# Substitutions in a minibinder against an N-acetyltransferase

Target, an N-acetyltransferase from the Terrabacteria group: MEFIYENHKIYVKDNEDKVIVEATFPLYNKETVVVDHTYVDPTLRGHGVASKLMHEVCKHAEKLGYKVVATCPYSIVWFKKHKEYDHLIDQLIQAELSPECRI

Starting binder, 86 residues: NPALVRKRREVAGIERRVDGADIPALRRMAAQIDPHIIELLNLVYNAGSDREQREYSRVMLRYLRADFRVAARLARLQRAARRAAQ

Folding the sequences together gives this model.
């Protein structure tokens, strides 16, 4: 599985050019991105793909110098389980955001 | 859904108390919220109908918002306590 990295999106395409894995993290401000969408094609569920995607998001954001907050419910729960990335989270900005119903 | 009625009642209690809670109480609220969020996320992904999915999602988002409030207040109080000790 080969991740494709853009400034505010990471995704995977299948051999028919269909996006089967995707995370989007637009800017909230100059220093912070918000993970507002995570998608894994149903045929790939149960294989740890969404967790691998979130690891890539965190590594990518950290490399680019961004703090991270989440409104996507999967990502919110994921961060609770992955304390190794707590240094990336701005809790005050996080509290100003509403969870999004896009799961 | 009886399970959602109890969950709604529990989160409403947290919402009423969070602004007046001290650090130990906020830690207890966070611990109370976490398993509900995990359970609700699983219910959303395994919902048998769009109606059930929307119902579970609404309750899950309410718990997530309460969780955000608890975490933000806990962080503010912890910073204030550290400054007072310096």
């Amino acid at each position: 599985m080969e991740f494709i990295y853009e400034n505010h999106k990471i995704y995977v395409k299948d051999n028919e050019d269909k996006v089967i894995v995707e995370a989007t993290f637009p800017l909230y401000n100059k220093e912070t991105v918000v993970v507002d969408h995570t998608y894994v094609d149903p045929t790939l569920r149960g294989h740890g793909v969404a967790s691998k995607l979130m690891h890539e998001v965190c590594k990518h954001a950290e490399k680019l110098g961004y703090k991270v907050v989440a409104t996507c419910p999967y990502s919110i729960v994921w961060f609770k389980k992955h304390k190794e990335y707590d240094h990336l989270i701005d809790q005050l900005i996080q509290a100003e955001l509403s969870p999004e119903c896009r799961i | 859904n009886p399970a959602l009625v109890r969950k709604r009642r529990e989160v409403a209690g947290i919402e009423r108390r969070v602004d007046g809670a001290d650090i130990p109480a906020l830690r207890r609220m966070a611990a109370q919220i976490d398993p509900h969020i995990i359970e609700l996320l699983n219910l959303v992904y395994n919902a048998g109908s769009d109606r059930e999915q929307r119902e579970y999602s609404r309750v899950m988002l309410r718990y997530l918002r309460a969780d955000f409030r608890v975490a933000a207040r806990l962080a503010r109080l912890q910073r204030a306590a550290r400054r007072a000790a310096q």

The target site comprised a helix bearing Pro73, Tyr74, Ile76, Val77, Trp78, Lys80 and Lys81, a region around Arg45 and Gly46, and a stretch from Ala95 to Cys101 that was mostly loop. All structures and binding outcomes described here were computed, not measured. Each step was compared with the best design so far, called the baseline.

## Step 1: Phe68Thr

Phe68Thr, in binder helix 3, was predicted to be harmful. Neither this variant nor the starting design could be placed reliably on the target, so contacts offered no explanation.

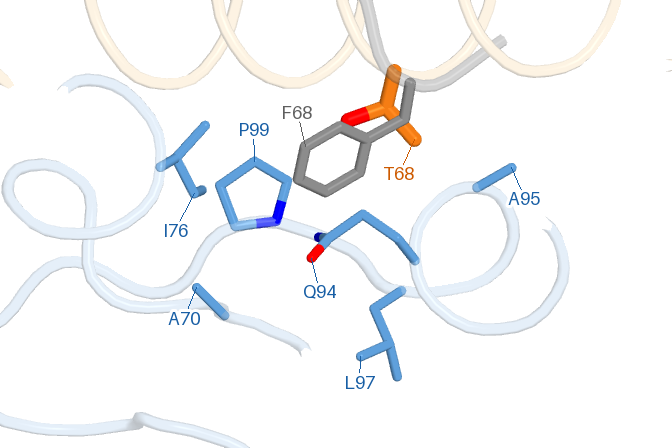
Phe68Thr, with the old side chain in gray, the new one in orange, and target residues including Ile76, Leu97 and Pro99 in blue. These views use one predicted model apiece and draw its polar contacts as dashes; the description keeps to bonds found in a majority of the models.

## Step 2: Asp67Pro

Asp67Pro was expected to reduce affinity, leaving the starting design as the baseline. The binding mode remained uncertain, but proline lacks a backbone amide hydrogen and may have disturbed helix 3.

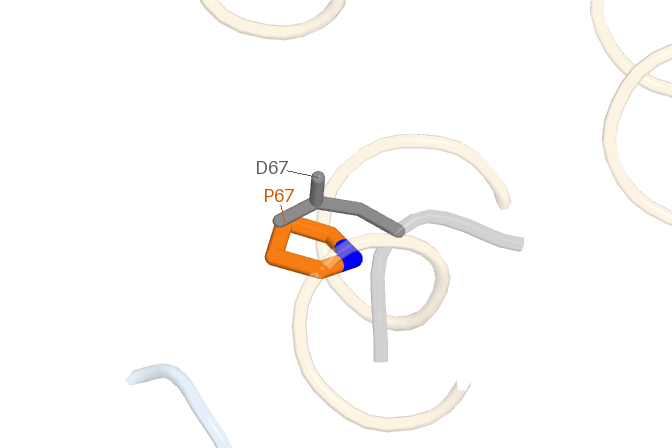
Asp67Pro, with the old binder laid onto the new pose and no target residue close enough to draw.

## Step 3: Ile37Leu

Ile37Leu, in binder helix 2, was expected to enhance affinity and was carried forward. The binder now adopted a well-defined pose, with Leu37 against target Val77 and Lys80. Leucine branches farther from the backbone than isoleucine, which probably suited both the helix and this surface.

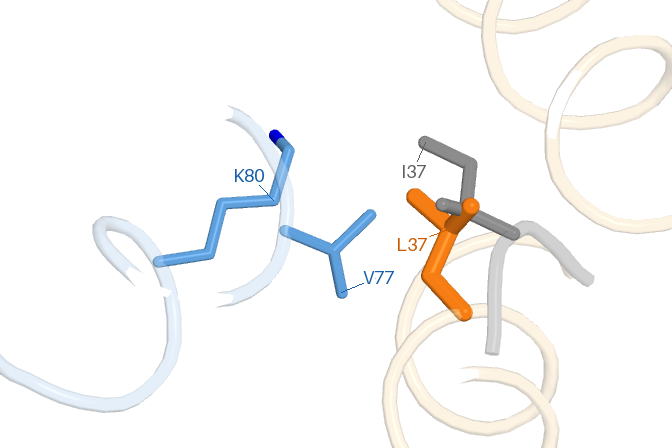
Ile37Leu beside target Val77 and Lys80.

## Step 4: Leu64Val

The Leu64Val variant was expected to be a weaker binder and was set aside. From helix 3, Leu64 had reached target Pro73, Ile76, Val77 and Pro99. The shorter valine reached only Ile76 and Pro99, apparently underfilling this hydrophobic patch. Binder Arg65 gained contact with target Pro99, while binder Ile38 lost target Lys81.

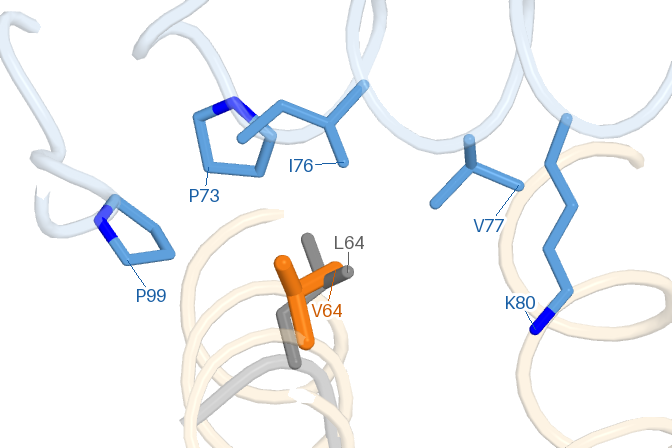
Leu64Val among target Pro73, Ile76, Val77, Lys80 and Pro99.

## Step 5: Ala72Gln

Ala72Gln, in helix 3, was predicted to be helpful and joined the baseline. Alanine had made no lasting contact, whereas the longer, polar glutamine grazed target Ala95 and Glu96. So light a touch explained the gain only in part.

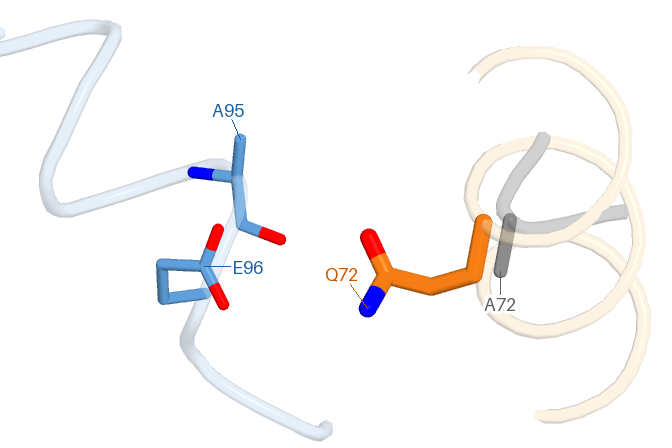
Ala72Gln near target Ala95 and Glu96.

## Step 6: Leu64Val

On the new baseline, Leu64Val was predicted to be harmless but offered no advantage, so leucine stayed. Valine again lost target Pro73 and Val77. This time binder Arg65 both rested against target Pro99 and hydrogen-bonded to its backbone, which may have offset the loss.

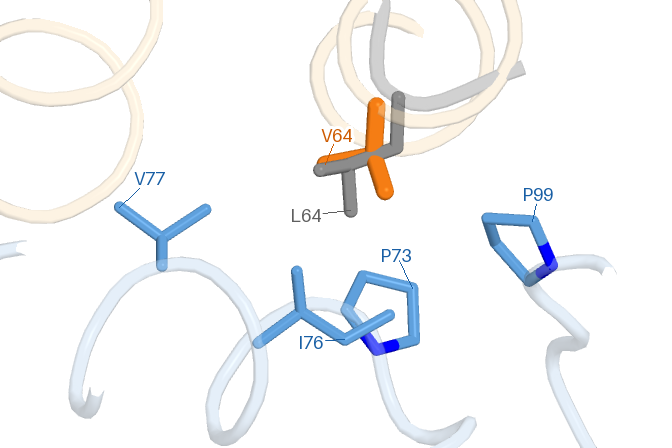
Leu64Val with target Pro73, Ile76, Val77 and Pro99.

## Step 7: Tyr45Asp

Tyr45Asp, in helix 2, was expected to enhance affinity greatly and was kept. Tyrosine had lain against target Gly48 and Ala50, hydrogen-bonding to the Gly48 backbone. Aspartate instead packed against target Tyr74 and hydrogen-bonded to it, while its backbone bonded to that of target Gly46. A short carboxylate, a good acceptor for a tyrosine hydroxyl, seemed to fit better than a bulky ring.

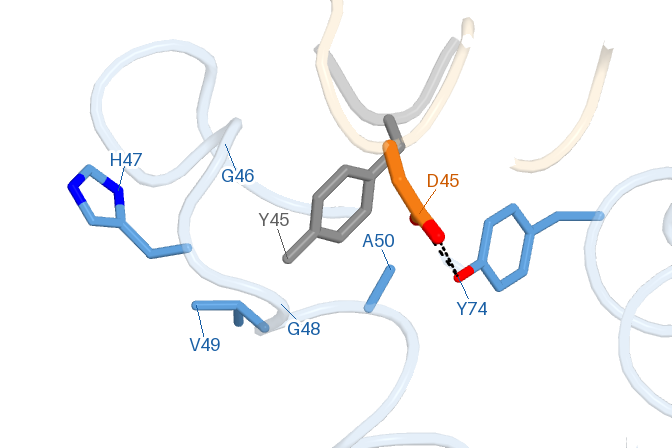
Tyr45Asp with target Gly46, Gly48, Ala50 and Tyr74.

## Step 8: Asp67Asn

Asp67Asn was predicted to be harmful and was dropped. Aspartate had formed a salt bridge with target Lys80, which the neutral asparagine only brushed, suggesting that the charge mattered. Packing on target Lys80 and Pro99 also thinned elsewhere, and gains including a salt bridge from binder Arg65 to target Glu100 did not compensate.

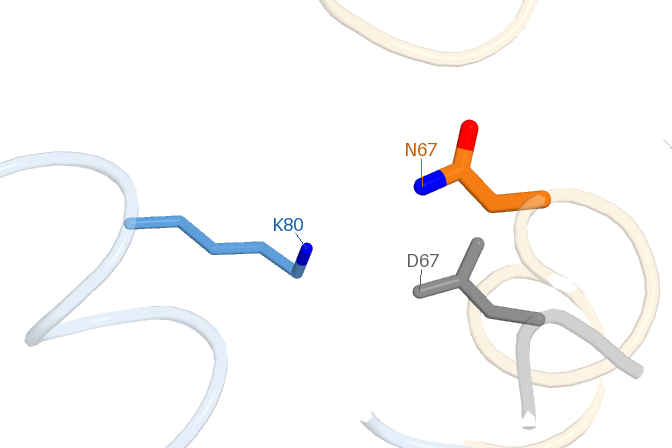
Asp67Asn beside target Lys80.

## Step 9: Leu37Ile

Leu37Ile was expected to reduce affinity sharply, so Leu37 remained. Both isomers touched target Val77 and Lys80, and contacts were even added elsewhere, so the contacts did not explain the result. Isoleucine's shape or lower helix propensity may have been responsible.

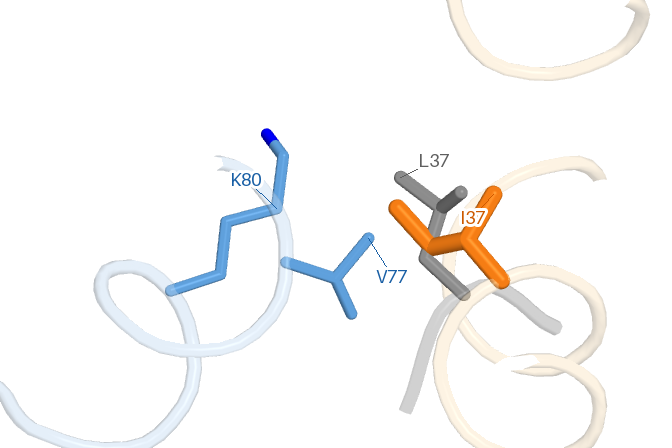
Leu37Ile beside target Val77 and Lys80.

## Step 10: Leu41Val

Leu41Val, in helix 2, was expected to give a much weaker binder and was rejected. Both residues met target Tyr74 and Val77, so no lost partner accounted for the drop. Valine, shorter and branched at the beta carbon, plausibly packed less snugly and supported the helix less well.

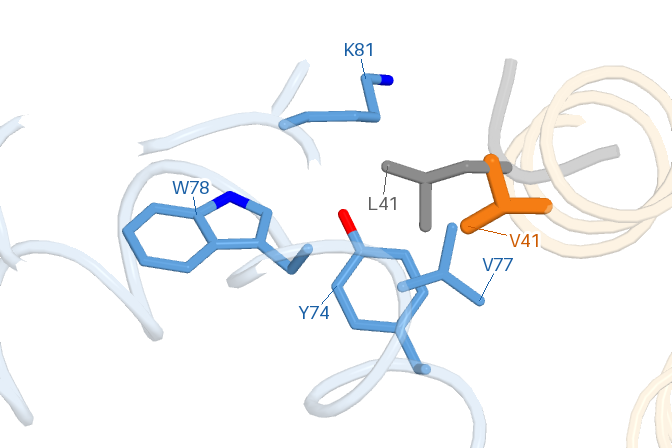
Leu41Val among target Tyr74, Val77, Trp78 and Lys81.

## Step 11: Ile38Ala

Ile38Ala, also in helix 2, was predicted to be harmful and was not kept. Isoleucine had leaned on target Lys81, presumably along its hydrocarbon stem, whereas alanine made no persistent contact. A new hydrogen bond from binder Gln72 to the backbone of target Ala95 did not make up the difference.

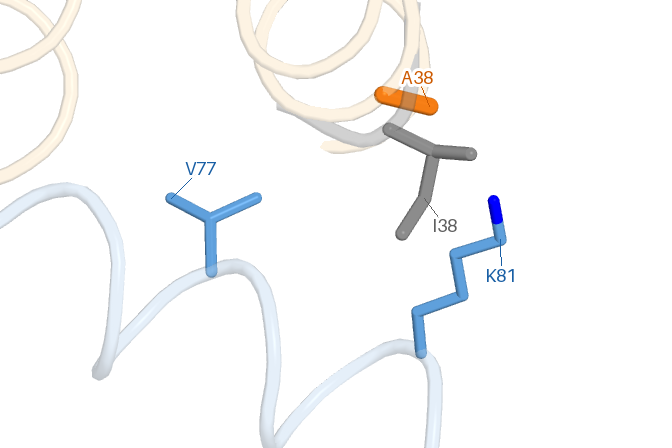
Ile38Ala near target Val77 and Lys81.

## Step 12: Asp45Leu

A large reduction in affinity was expected from Asp45Leu, and the baseline stood. Leucine still touched target Tyr74, but the hydrogen bonds to Tyr74 and target Gly46 disappeared. Nonpolar contact seemed insufficient here, even with a new salt bridge from binder Asp34 to target Lys80.

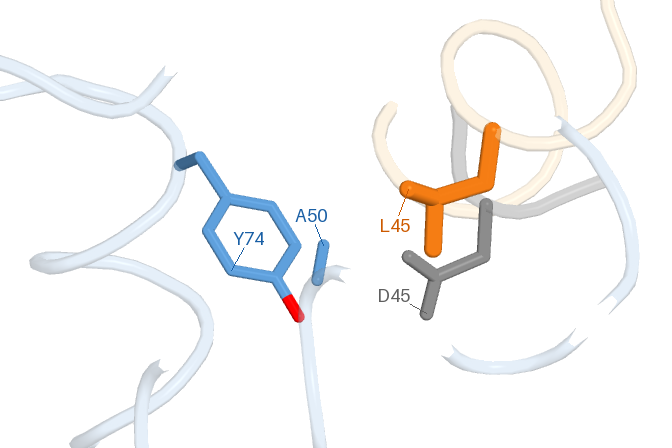
Asp45Leu with target Ala50 and Tyr74.

## Step 13: Asp45Gly

Asp45Gly was predicted to be very harmful and was discarded. Glycine preserved the backbone bond to target Gly46 but lost all contact with target Tyr74. Together with the tyrosine and leucine variants, this pointed to the Tyr74 hydrogen bond as aspartate's main contribution, although glycine's flexibility may also have hurt.

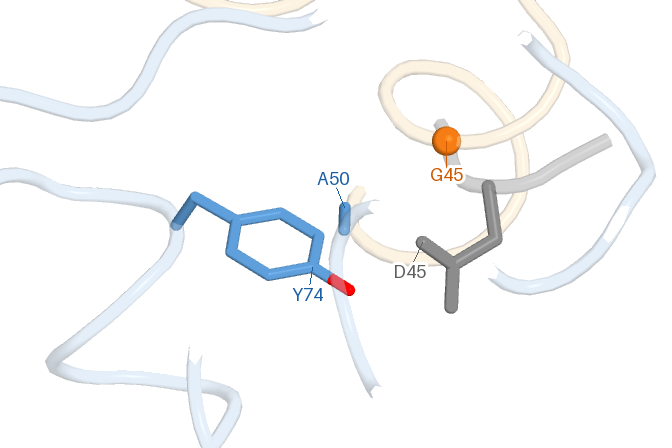
Asp45Gly with target Ala50 and Tyr74.

## Step 14: Leu37Asp

The Leu37Asp variant was expected to be a far weaker binder and was not adopted. Aspartate still touched target Val77 and replaced leucine's packing on target Lys80 with a salt bridge. That pairing probably could not repay the cost of placing a charge against a hydrophobic surface.

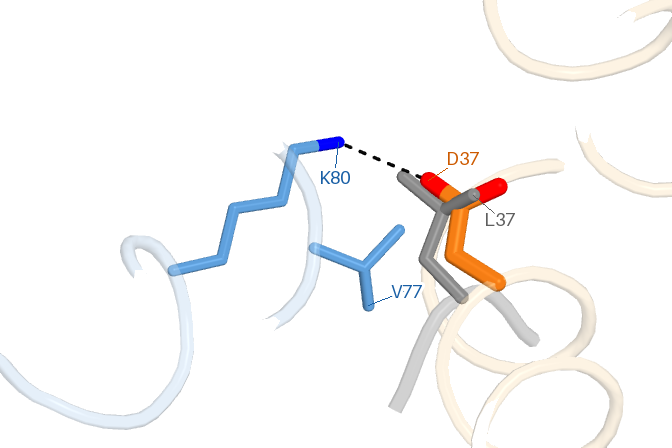
Leu37Asp beside target Val77 and Lys80.

## Step 15: Leu61Thr

Leu61Thr, in helix 3, was expected to enhance affinity and entered the baseline. Leucine had rested on target Pro99; the smaller threonine met target Pro73, and binder Arg65 took up contact with Pro99. This rearrangement apparently outweighed two losses: binder Met60's contact with Pro73, and the backbone bond between binder Asp45 and target Gly46.

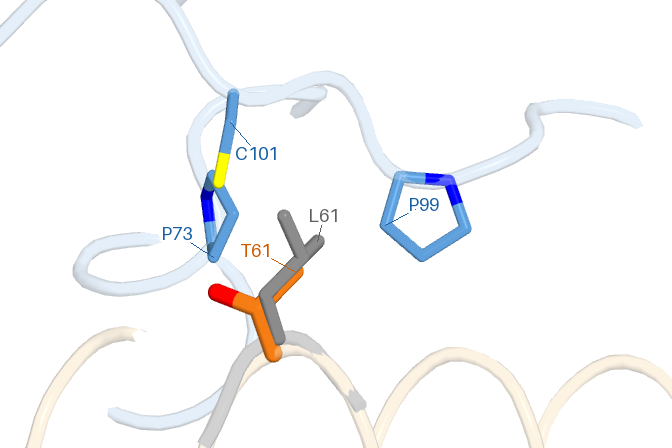
Leu61Thr with target Pro73, Pro99 and Cys101.

## Step 16: Leu37Ile

With Thr61 in place, Leu37Ile was predicted to be harmful, and leucine was retained. Isoleucine held target Val77 but lost target Lys80, consistent with a poorer fit for a beta-branched residue, although binder Met60 regained target Pro73.

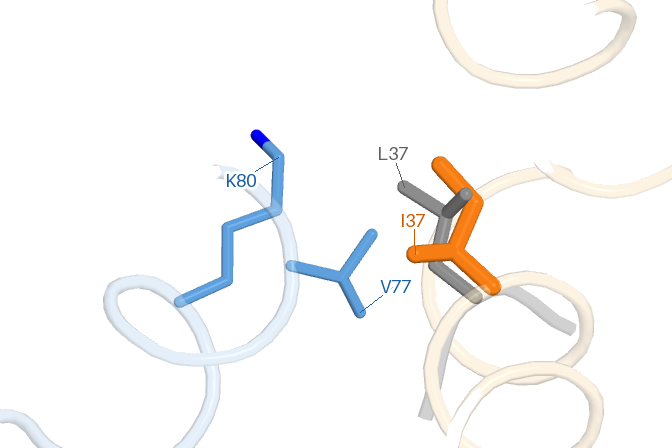
Leu37Ile near target Val77 and Lys80.

## Step 17: Phe68Leu

Phe68Leu was expected to reduce affinity and was set aside. The phenyl ring had covered target Glu96, Leu97, Ser98 and Pro99, while leucine merely skimmed target Ala95, Leu97 and Ser98. This stretch seemed to need a broad side chain. Binder Leu41 and Asn42 also lost target Lys81, despite gains elsewhere.

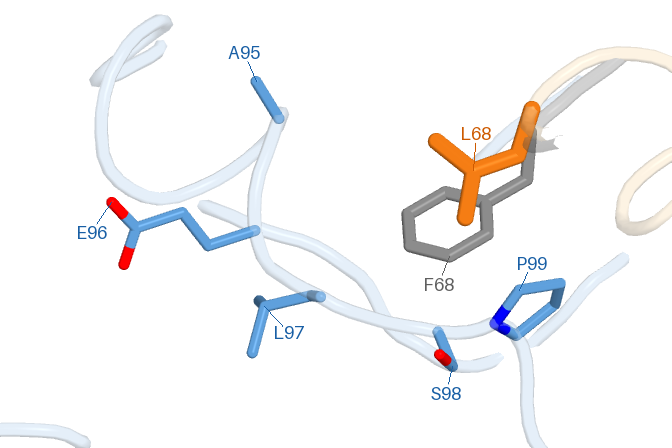
Phe68Leu alongside target Ala95 through Pro99.

## Step 18: Val44Leu

Val44Leu, in helix 2, was expected to yield a weaker binder, so valine stayed. Either side chain touched target Tyr74, and the variant restored contacts with target Gly46 and Pro73 elsewhere. The contacts left this outcome unexplained.

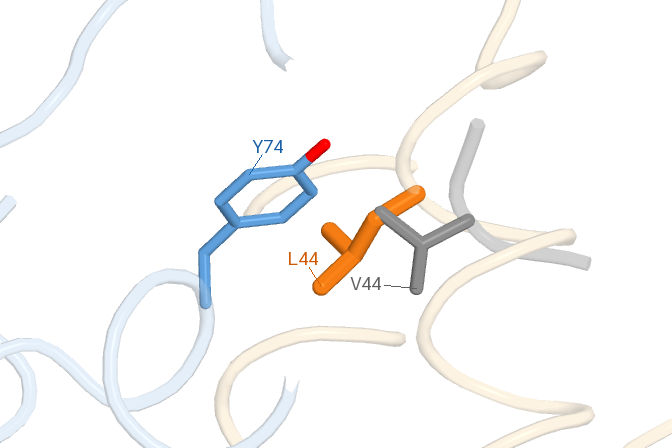
Val44Leu beside target Tyr74.

## The design with Ile37Leu, Tyr45Asp, Leu61Thr and Ala72Gln

The best design in the series carried these four substitutions and was expected to be a far stronger binder than the start, with a confidently modelled interface.

Final binder: NPALVRKRREVAGIERRVDGADIPALRRMAAQIDPHLIELLNLVDNAGSDREQREYSRVMTRYLRADFRVAQRLARLQRAARRAAQ

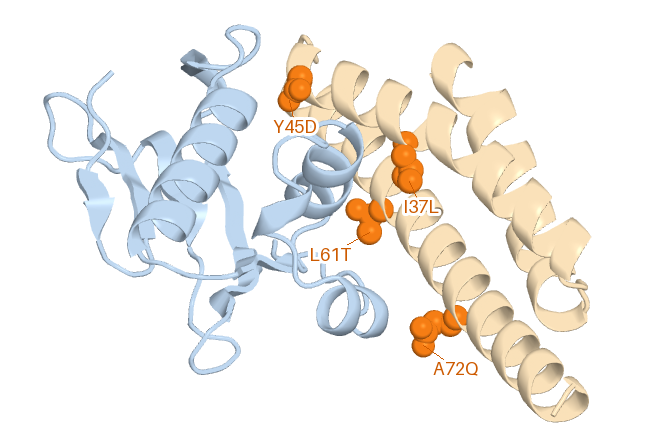
The final complex, with the target in pale blue, the binder in pale orange and the substituted side chains as orange spheres.

## What this target wants from a binder

The predictions favored a hydrophobic core against the target helix, supplied by binder Leu37, Leu41 and Leu64 around target Val77. Binder Ile38 and Val44 extended it to target Lys81 and Tyr74, respectively. An aromatic ring at binder position 68 suited the target stretch from Glu96 to Pro99, while threonine was preferred to leucine at 61, and glutamine to alanine at 72.

Around this core, the predictions favored two binder carboxylates: Asp45 to hydrogen-bond with target Tyr74, and Asp67 to pair with target Lys80. The final model also linked binder Asn42 to target Lys81 and binder Asp50 to target Arg45, though neither binder position was varied.

The predictions argued against beta-branched residues at binder positions 37 and 41, a negative charge at 37, smaller side chains at 38 and 68, leucine at 44, and replacing Asp45 or Asp67. Valine at 64 was at best neutral. Added contacts, even salt bridges, did not reliably raise predicted affinity when they came at the expense of a well-fitted side chain.